# A nanobody on the strands of a DUF4325 protein

The surface this binder covers is a patch of β-strands and neighbouring loops, where valines, tyrosines and an isoleucine lie among acidic side chains. It belongs to a DUF4325 domain-containing protein from Nitrosocosmicus.

Target: MIGMSVVYVEYMKDVFSSTLTMGPDTREELDKTLINVPYTEIILDFSGIKSMSFEFAKEYCSIKNKSNKTVNEVNLPLELMPIMDKASECNSL

Starting nanobody: QVQLQESGGGLVQAGDSLRLSCAASGRTFDTRASGWFRQAPGKEREFVAGIIFTIDLTHYADFVKGRFTISRDNVKNTVYLQMNSLKPEDTAVYYCAAALRPKVILEEEEYDYWGQGTQVTVSS

Structure prediction before any mutation:
């Protein structure tokens, strides 16, 4: 087991809800999901996400950039791609 | 609510190939992944190969590298394990399994449905 490559999937709808907004525990849950997970590669499945606030996307990208894990996003709905793209650009400032 | 039936096991010689099949029936649309595990006498059951249907991602145990291929036929709801260049150490009961919401497909606890197993015996 230790030393084997591992495929790890987490489901954003399960961690949060179908609506991704900032709440009192959001940073803690993002830390658990993106930093404090015992895997080096994470697949994040966005299936079932209906909306995402810009504030959530910024915090998500910020924490993702702090992580030394490889994060692969899958099934991100097309309507959410512009918000995620903008959040990624803002965090590079 | 999902029934899994393995087939294709048997007795073969080292270097031979076998293809195992895992036919799924019932509420198969809810499953997101399938995996193959094996258990040799006196050993713990171990992960062999897995496939996540929703992202078409395959993963193999290190000992398999290059010899086995997992695939799926969505129309037949059947998952295959093509086993090439078989060795005596591949002798085991092979189990297929299916998972609803898998996080770590190499972990047997992630799988919700299991077949009864098919014996593969590889003689030298």
């Amino acid at each position: 087991m230790i030393g084997m490559s591992v495929v790890y999937v987490e489901y954003m709808k399960d961690v949060f809800s179908s609506t991704l907004t900032m709440g009192p525990d959001t940073r803690e849950e993002l830390d658990k999901t993106l930093i404090n997970v015992p895997y080096t590669e994470i697949i994040l499945d966005f299936s079932g996400i209906k909306s995402m606030s810009f504030e959530f996307a910024k915090e998500y990208c910020s924490i993702k950039n702090k992580s030394n894990k490889t994060v692969n996003e899958v099934n991100l709905p097309l309507e959410l791609m512009p918000i995620m793209d903008k959040a990624s650009e803002c965090n590079s400032l | 609510q999902v029934q899994l039936q393995e087939s294709g096991g048997g007795l073969v010689q080292a270097g031979d190939s076998l293809r195992l099949s895992c036919a799924a029936s019932g509420r198969t649309f809810d499953t997101r992944a399938s995996g193959w595990f094996r258990q040799a006498p006196g050993k713990e059951r171990e992960f062999v190969a897995g496939i996540i249907f929703t992202i078409d991602l395959t993963h193999y145990a290190d000992f398999v590298k290059g010899r086995f291929t997992i695939s799926r036929d969505n129309v037949k709801n059947t998952v295959y394990l093509q086993m090439n260049s078989l060795k005596p150490e591949d002798t085991a009961v092979y189990y297929c399994a299916a998972a609803l919401r898998p996080k770590v497909i190499l972990e047997e606890e992630e799988y919700d449905y299991w077949g009864q197993g098919t014996q593969v015996t590889v003689s030298s």

Every structure and binding outcome here comes from computational modelling, not measurement. Numbering runs sequentially along each chain, without an antibody scheme.

At the start, the binder's CDR3 runs along target V6 to Y11 and reaches D14, while CDR2 rests against target S5, V7, I43 and V74. Mutations are always in the binder, and each design is built on and compared with the best design so far.

## CDR3 and its neighbouring loops

True or false: R101I/V104P/L106F is predicted to favor binding.

Result: False; it strongly disfavors it, and no reliable pose emerges. Isoleucine cannot keep R101's salt bridge to target D14. Proline may distort the loop where V104 meets target Y8 and Y39, and phenylalanine may crowd target V6.

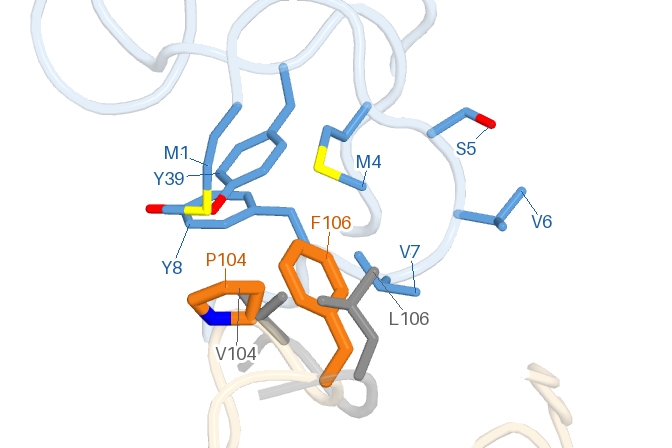
V104P and L106F near target V6, Y8 and Y39, with old side chains gray, new ones orange and target residues blue. These views use one predicted model apiece and draw its polar contacts as dashes; the text goes by what most predictions agree on, which may be fewer bonds.

If the binder carried I52Q/K103Y/I105N, would modelled binding strengthen?

Result: No, it would weaken sharply, leaving the pose uncertain. Tyrosine lacks the charge that pairs K103 with target E10, and the other mutations put polar groups beside target V7.

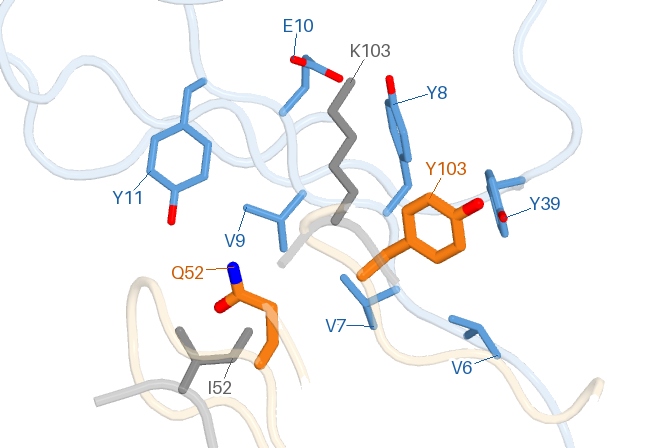
K103Y and I52Q near target V7, V9 and E10.

How does predicted binding shift, if at all, with R32K/L57Q?

Result: It shifts downward, without a dependable pose. R32 only grazes target Y11 and D45, so losing L57's hydrophobic fit against target V7 may matter more.

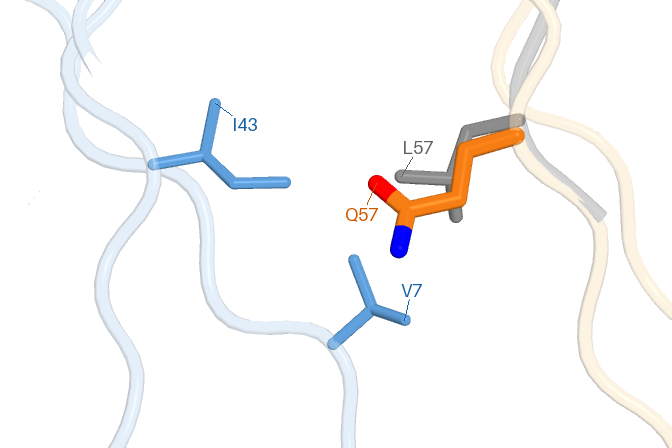
L57Q near target V7 and I43.

Would I52V/P102A disrupt modelled binding?

Result: Yes, and the binder's placement becomes unclear. Valine shortens a side chain that hardly reaches target V7 and V9. P102 hydrogen-bonds to target Y11 through its backbone, which alanine may hold less rigidly.

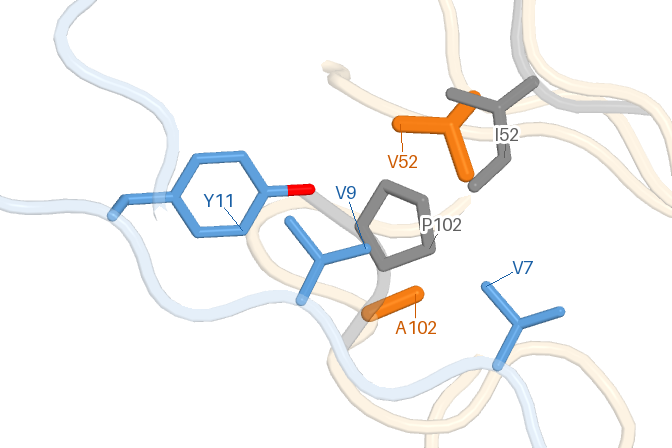
P102A and I52V near target V7, V9 and Y11.

True or false: R32K/P102V/K103G/L106H should improve computed binding.

Result: False; it falls steeply, and no pose is trustworthy. Glycine removes K103's packing on target Y8, V9 and E10 along with its charge, a plausible cost among four changes.

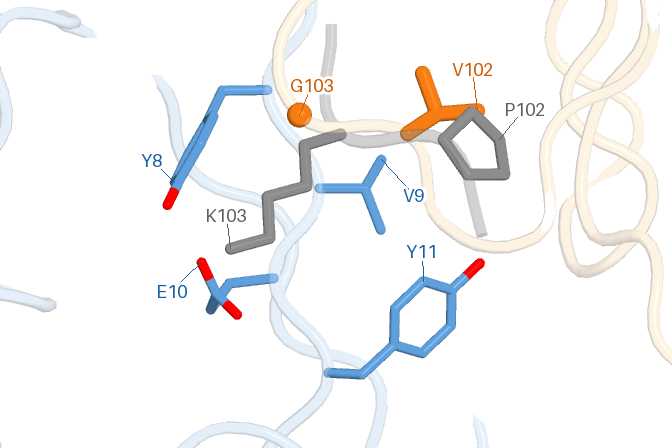
K103G and P102V along target Y8 to Y11.

With P102S/L106D/E107V, would predicted binding get stronger?

Result: No, it would weaken, with no clear pose. Aspartate puts a charge where L106 touches hydrophobic target V6, and serine may loosen the loop. E107 has no stable contact to lose.

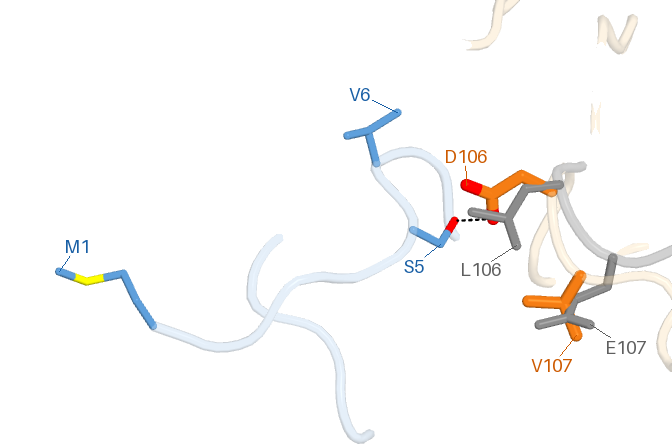
L106D and E107V near target S5 and V6.

Which way does R32F/R101E/P102I/K103M move modelled binding?

Result: Far downward, and the model finds no convincing placement. Both salt-bridging side chains disappear, and glutamate at 101 would probably repel target D14.

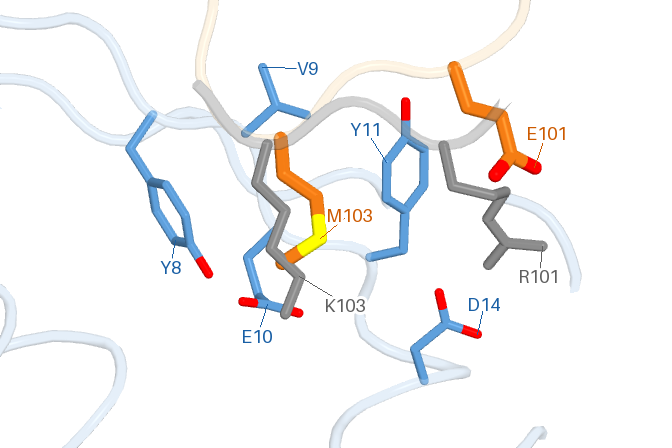
K103M and R101E near target E10 and D14.

## CDR1 and the patch around target Y11 and D45

Would R32Y/R101K disrupt predicted binding?

Result: No, it greatly enhances it, and this becomes the best design so far. Where arginine made glancing contact, Y32 packs against target V9, Y11 and D45 and hydrogen-bonds to D45. K101 keeps the D14 salt bridge and adds packing on Y11.

CDR2 also gains contacts with target I43, N72 and V74, though K103 stops packing on V9. Tyrosine's ring and hydroxyl seem well matched to this partly hydrophobic, partly acidic patch, but the two mutations share the credit.

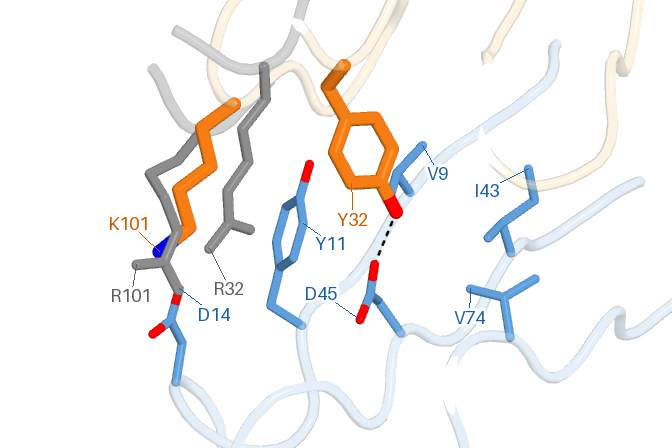
R32Y and R101K near target V9, Y11, D14 and D45.

True or false: Y32V/K101R/P102A/I105V favors binding in the model.

Result: False; binding drops heavily and the pose is unresolved. Valine has neither tyrosine's reach nor its hydroxyl for target D45, although three CDR3 changes cloud the cause.

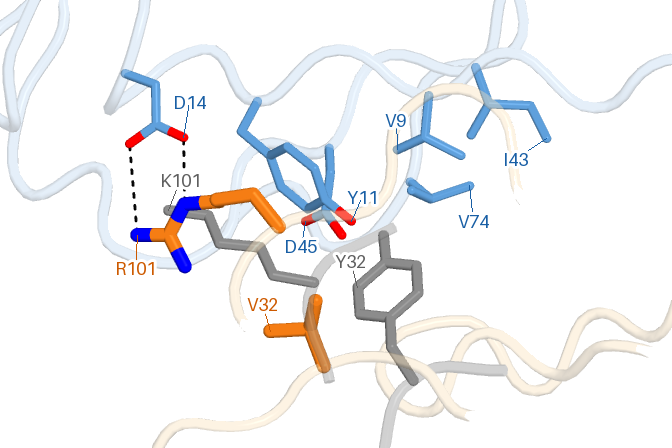
Y32V and K101R near target Y11, D14 and D45.

Would carrying Y32R/S34M/T54S strengthen computed binding?

Result: No, it would weaken greatly. R32 retains only the Y11 contact. S54 hydrogen-bonds to target D45 instead of packing on V74, and CDR2 loses contacts with target E41, I43 and N72. Position 34 makes no steady contact either way.

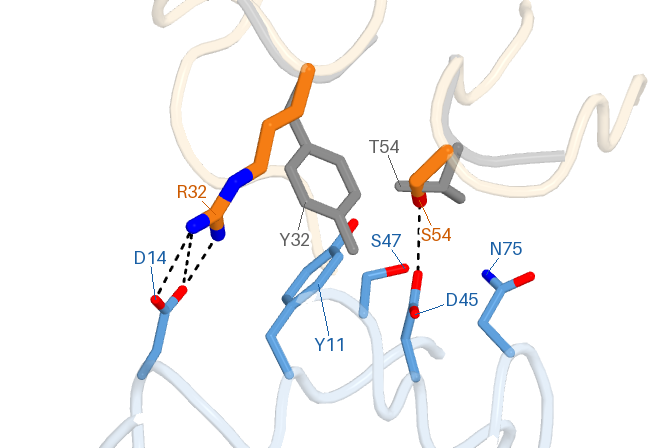
Y32R and T54S near target Y11 and D45, with the old binder laid onto the new pose.

How does predicted binding respond to I52F/K101L/P102I?

Result: It shifts far downward. F52 adds target V9 to its V7 and I43 contacts, and I102 keeps the backbone bond to Y11. L101 still packs on Y11 but cannot pair with D14, the most visible loss.

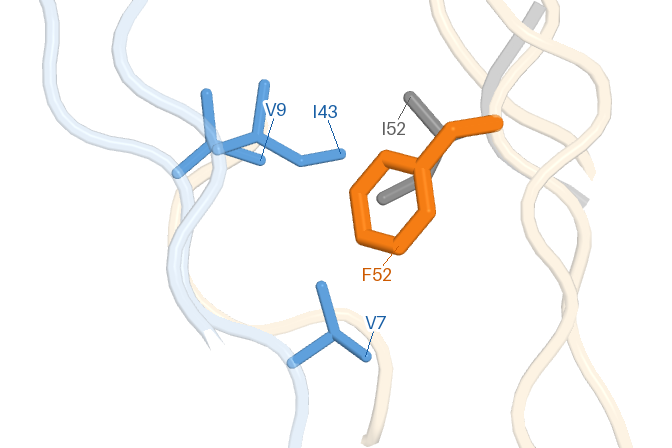
I52F near target V7, V9 and I43.

Would Y32F/I52L/P102V disrupt modelled binding?

Result: Yes. F32 holds no steady contact, suggesting that tyrosine's hydroxyl anchors the ring. L52 leaves target V7 and I43, and CDR2 loses E41, N72 and V74. V102 keeps its backbone bond, and I105 gains packing and a backbone bond with target V7, apparently too little to compensate.

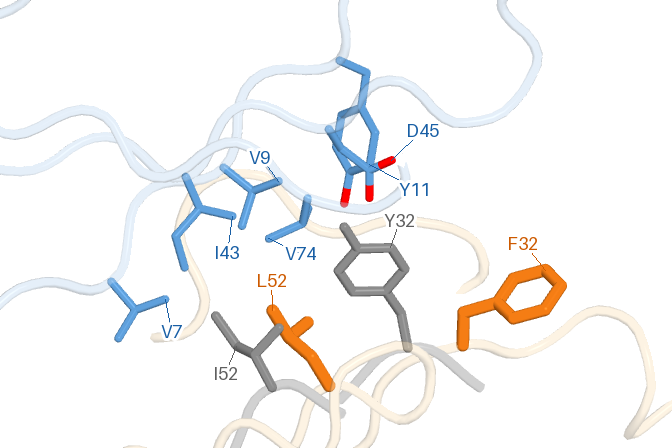
Y32F and I52L near target V7, Y11, I43 and D45.

True or false: Y32F/L57R/P102V/V104Y is expected to favor binding.

Result: False; it strongly disfavors it, with no reliable pose. The hydroxyl at 32 is missing again. Arginine brings charge beside target V7 and I43, and tyrosine at 104 may crowd target Y8 and Y39.

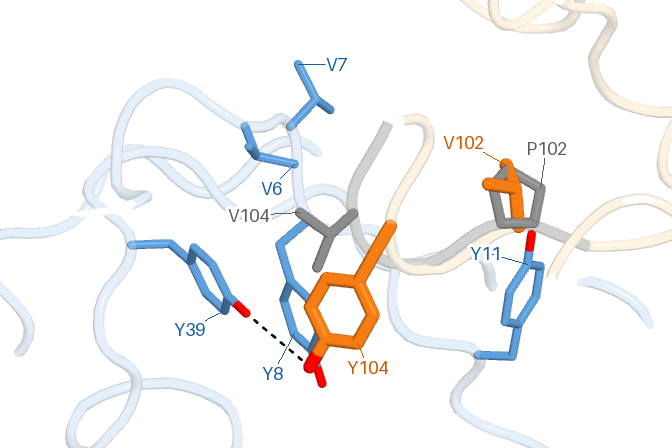
V104Y and P102V near target Y8, Y11 and Y39.

## CDR2 and the flanks of the interface

If the binder carried T54V/I105L/E108P, would predicted binding strengthen?

Result: Yes, and this becomes the best design so far. V54 keeps threonine's contact with target V74, presenting a wholly nonpolar surface. Where I105 only brushed target V7, L105 packs against it and forms a backbone hydrogen bond, plausibly extending the strand pairing. Position 108 has no steady contact, so any effect there is probably indirect.

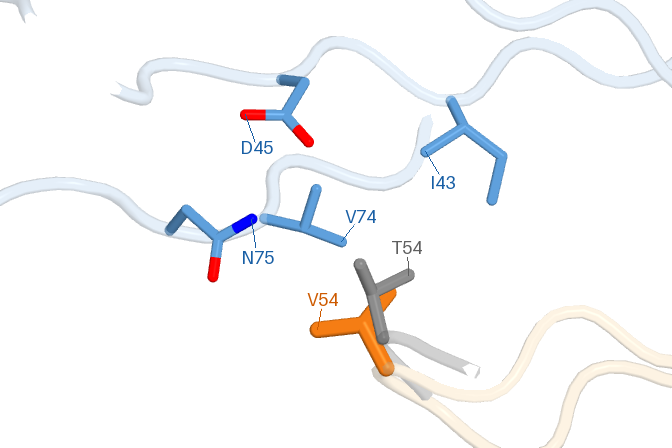
T54V near target I43 and V74.

Which way, if any, does T31L/S34M/L106N/E107L shift computed binding?

Result: Upward, so all four mutations are carried forward. N106 touches target V6 as leucine did, and the other three positions have no lasting target contact. The contacts do not explain this gain.

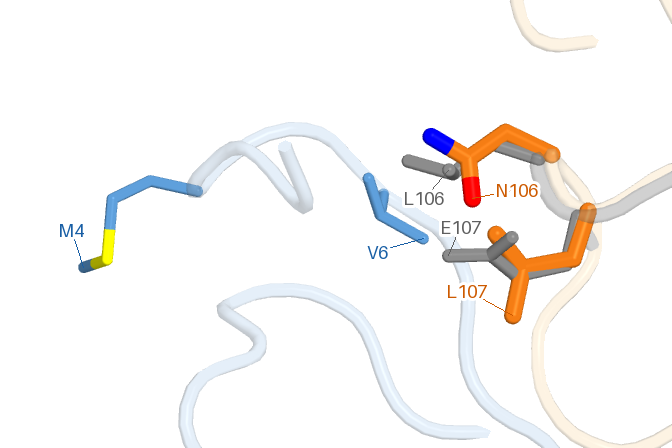
L106N and E107L near target M4 and V6.

Would I52G/I55Y disrupt predicted binding?

Result: Yes, severely, and no dependable pose remains. Glycine removes the side chain that packs on target V7 and I43, while tyrosine may be too bulky where I55 meets target N72.

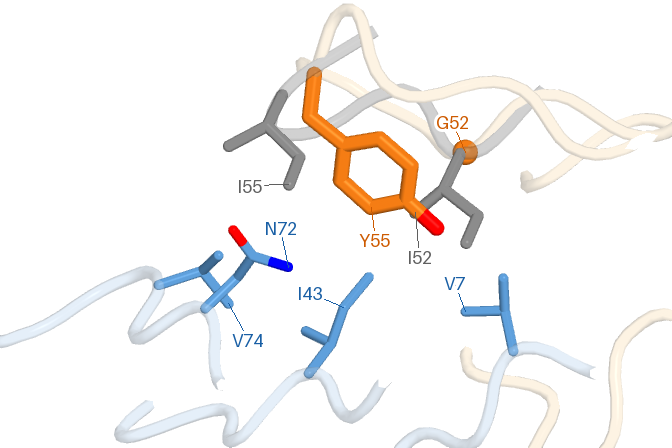
I55Y and I52G near target V7, I43 and N72, with the variant laid onto the earlier design's pose.

True or false: Y32R/I52L/V54S would favor modelled binding.

Result: False; it falls sharply and the binder shifts position. R32 touches target Y11 and takes over the D14 salt bridge, while K101 merely packs on D14. L52 moves from target V7 and I43 to V9, S54 trades V74 for a hydrogen bond to D45, and I55 leaves N72. New polar contacts, including H59 with target S5, apparently cannot replace the lost packing.

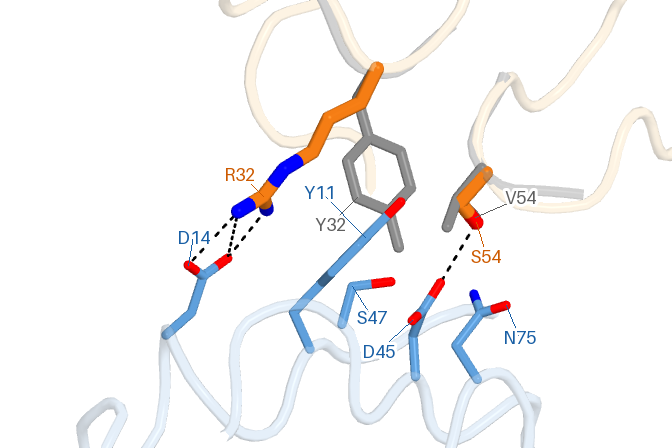
Y32R and V54S near target Y11, D14 and D45, with the old binder laid onto the new pose.

With Y32W/N106A, would predicted binding get stronger?

Result: No, it would weaken. W32 keeps the D45 hydrogen bond and V9 contact but exchanges target Y11 for I43. A106 lets go of target V6 and L57 loses V7, though L105 gains V9. The larger ring may fit less well, but the alanine could equally be responsible.

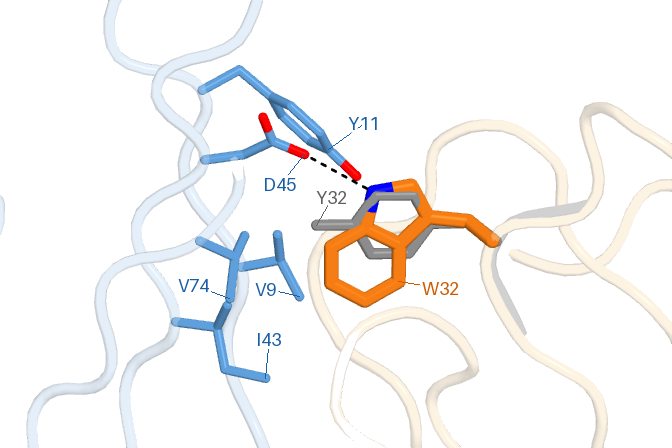
Y32W near target V9, Y11, I43 and D45.

How does modelled binding shift with L57Y/P102G/K103R?

Result: Far downward, despite added contacts. Y57 gains a hydrogen bond to target E41, and R103 reaches Y11 and D14 while keeping E10. However, V104 loses target Y39 and L105 stops packing on V7. G102 keeps its backbone bond but may make the loop too flexible.

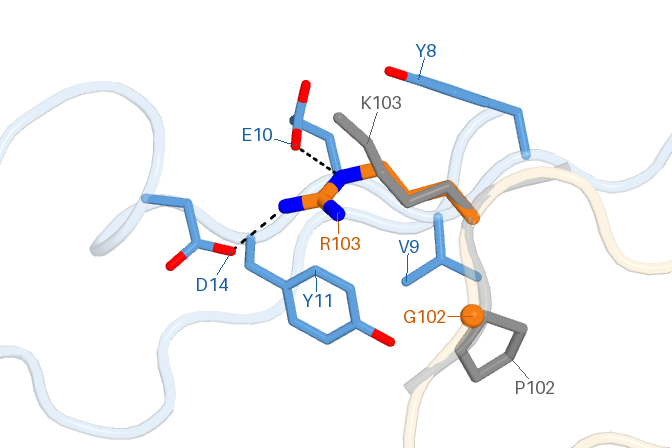
K103R and P102G near target E10, Y11 and D14.

## The whole interface

The best design overall combines R32Y/R101K, T54V/I105L/E108P and T31L/S34M/L106N/E107L. It is predicted to bind far better than the starting nanobody, and its modelled interface is confident.

Final nanobody: QVQLQESGGGLVQAGDSLRLSCAASGRTFDLYAMGWFRQAPGKEREFVAGIIFVIDLTHYADFVKGRFTISRDNVKNTVYLQMNSLKPEDTAVYYCAAALKPKVLNLPEEYDYWGQGTQVTVSS

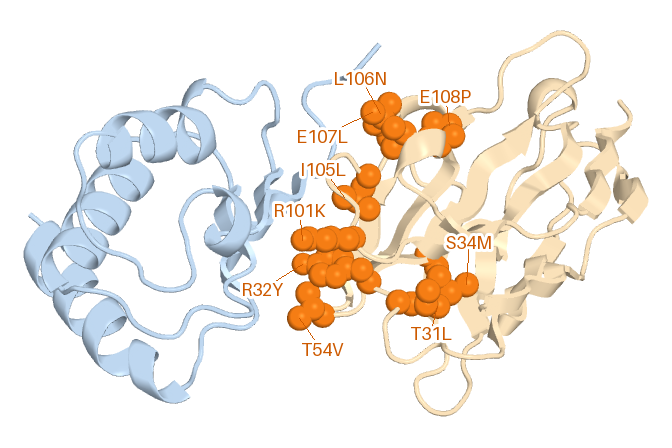
The final complex, with the target pale blue, the binder pale orange and side chains that differ from the start as orange spheres.

The predictions favor a CDR3 whose backbone pairs with target V7, V9 and Y11 through binder L105, K103 and P102. They favor positive side chains at 101 and 103, both lysines here, facing target D14 and E10. At 32 they favor tyrosine, which packs on target V9 and Y11 while hydrogen-bonding to D45.

Around these, medium-sized aliphatic side chains suit the surface: binder I52 on target V7 and I43, V54 on V74, I55 on N72, L57 on V7 and E41, V104 on Y8 and Y39, and L105 on V7.

The predictions argue against replacing Y32 or P102, removing either positive charge, or putting polar or bulky residues into CDR2's hydrophobic positions. Because mutations always came in groups, each preference is an inference. Across these designs, extra hydrogen bonds and salt bridges tend not to pay when existing packing is lost.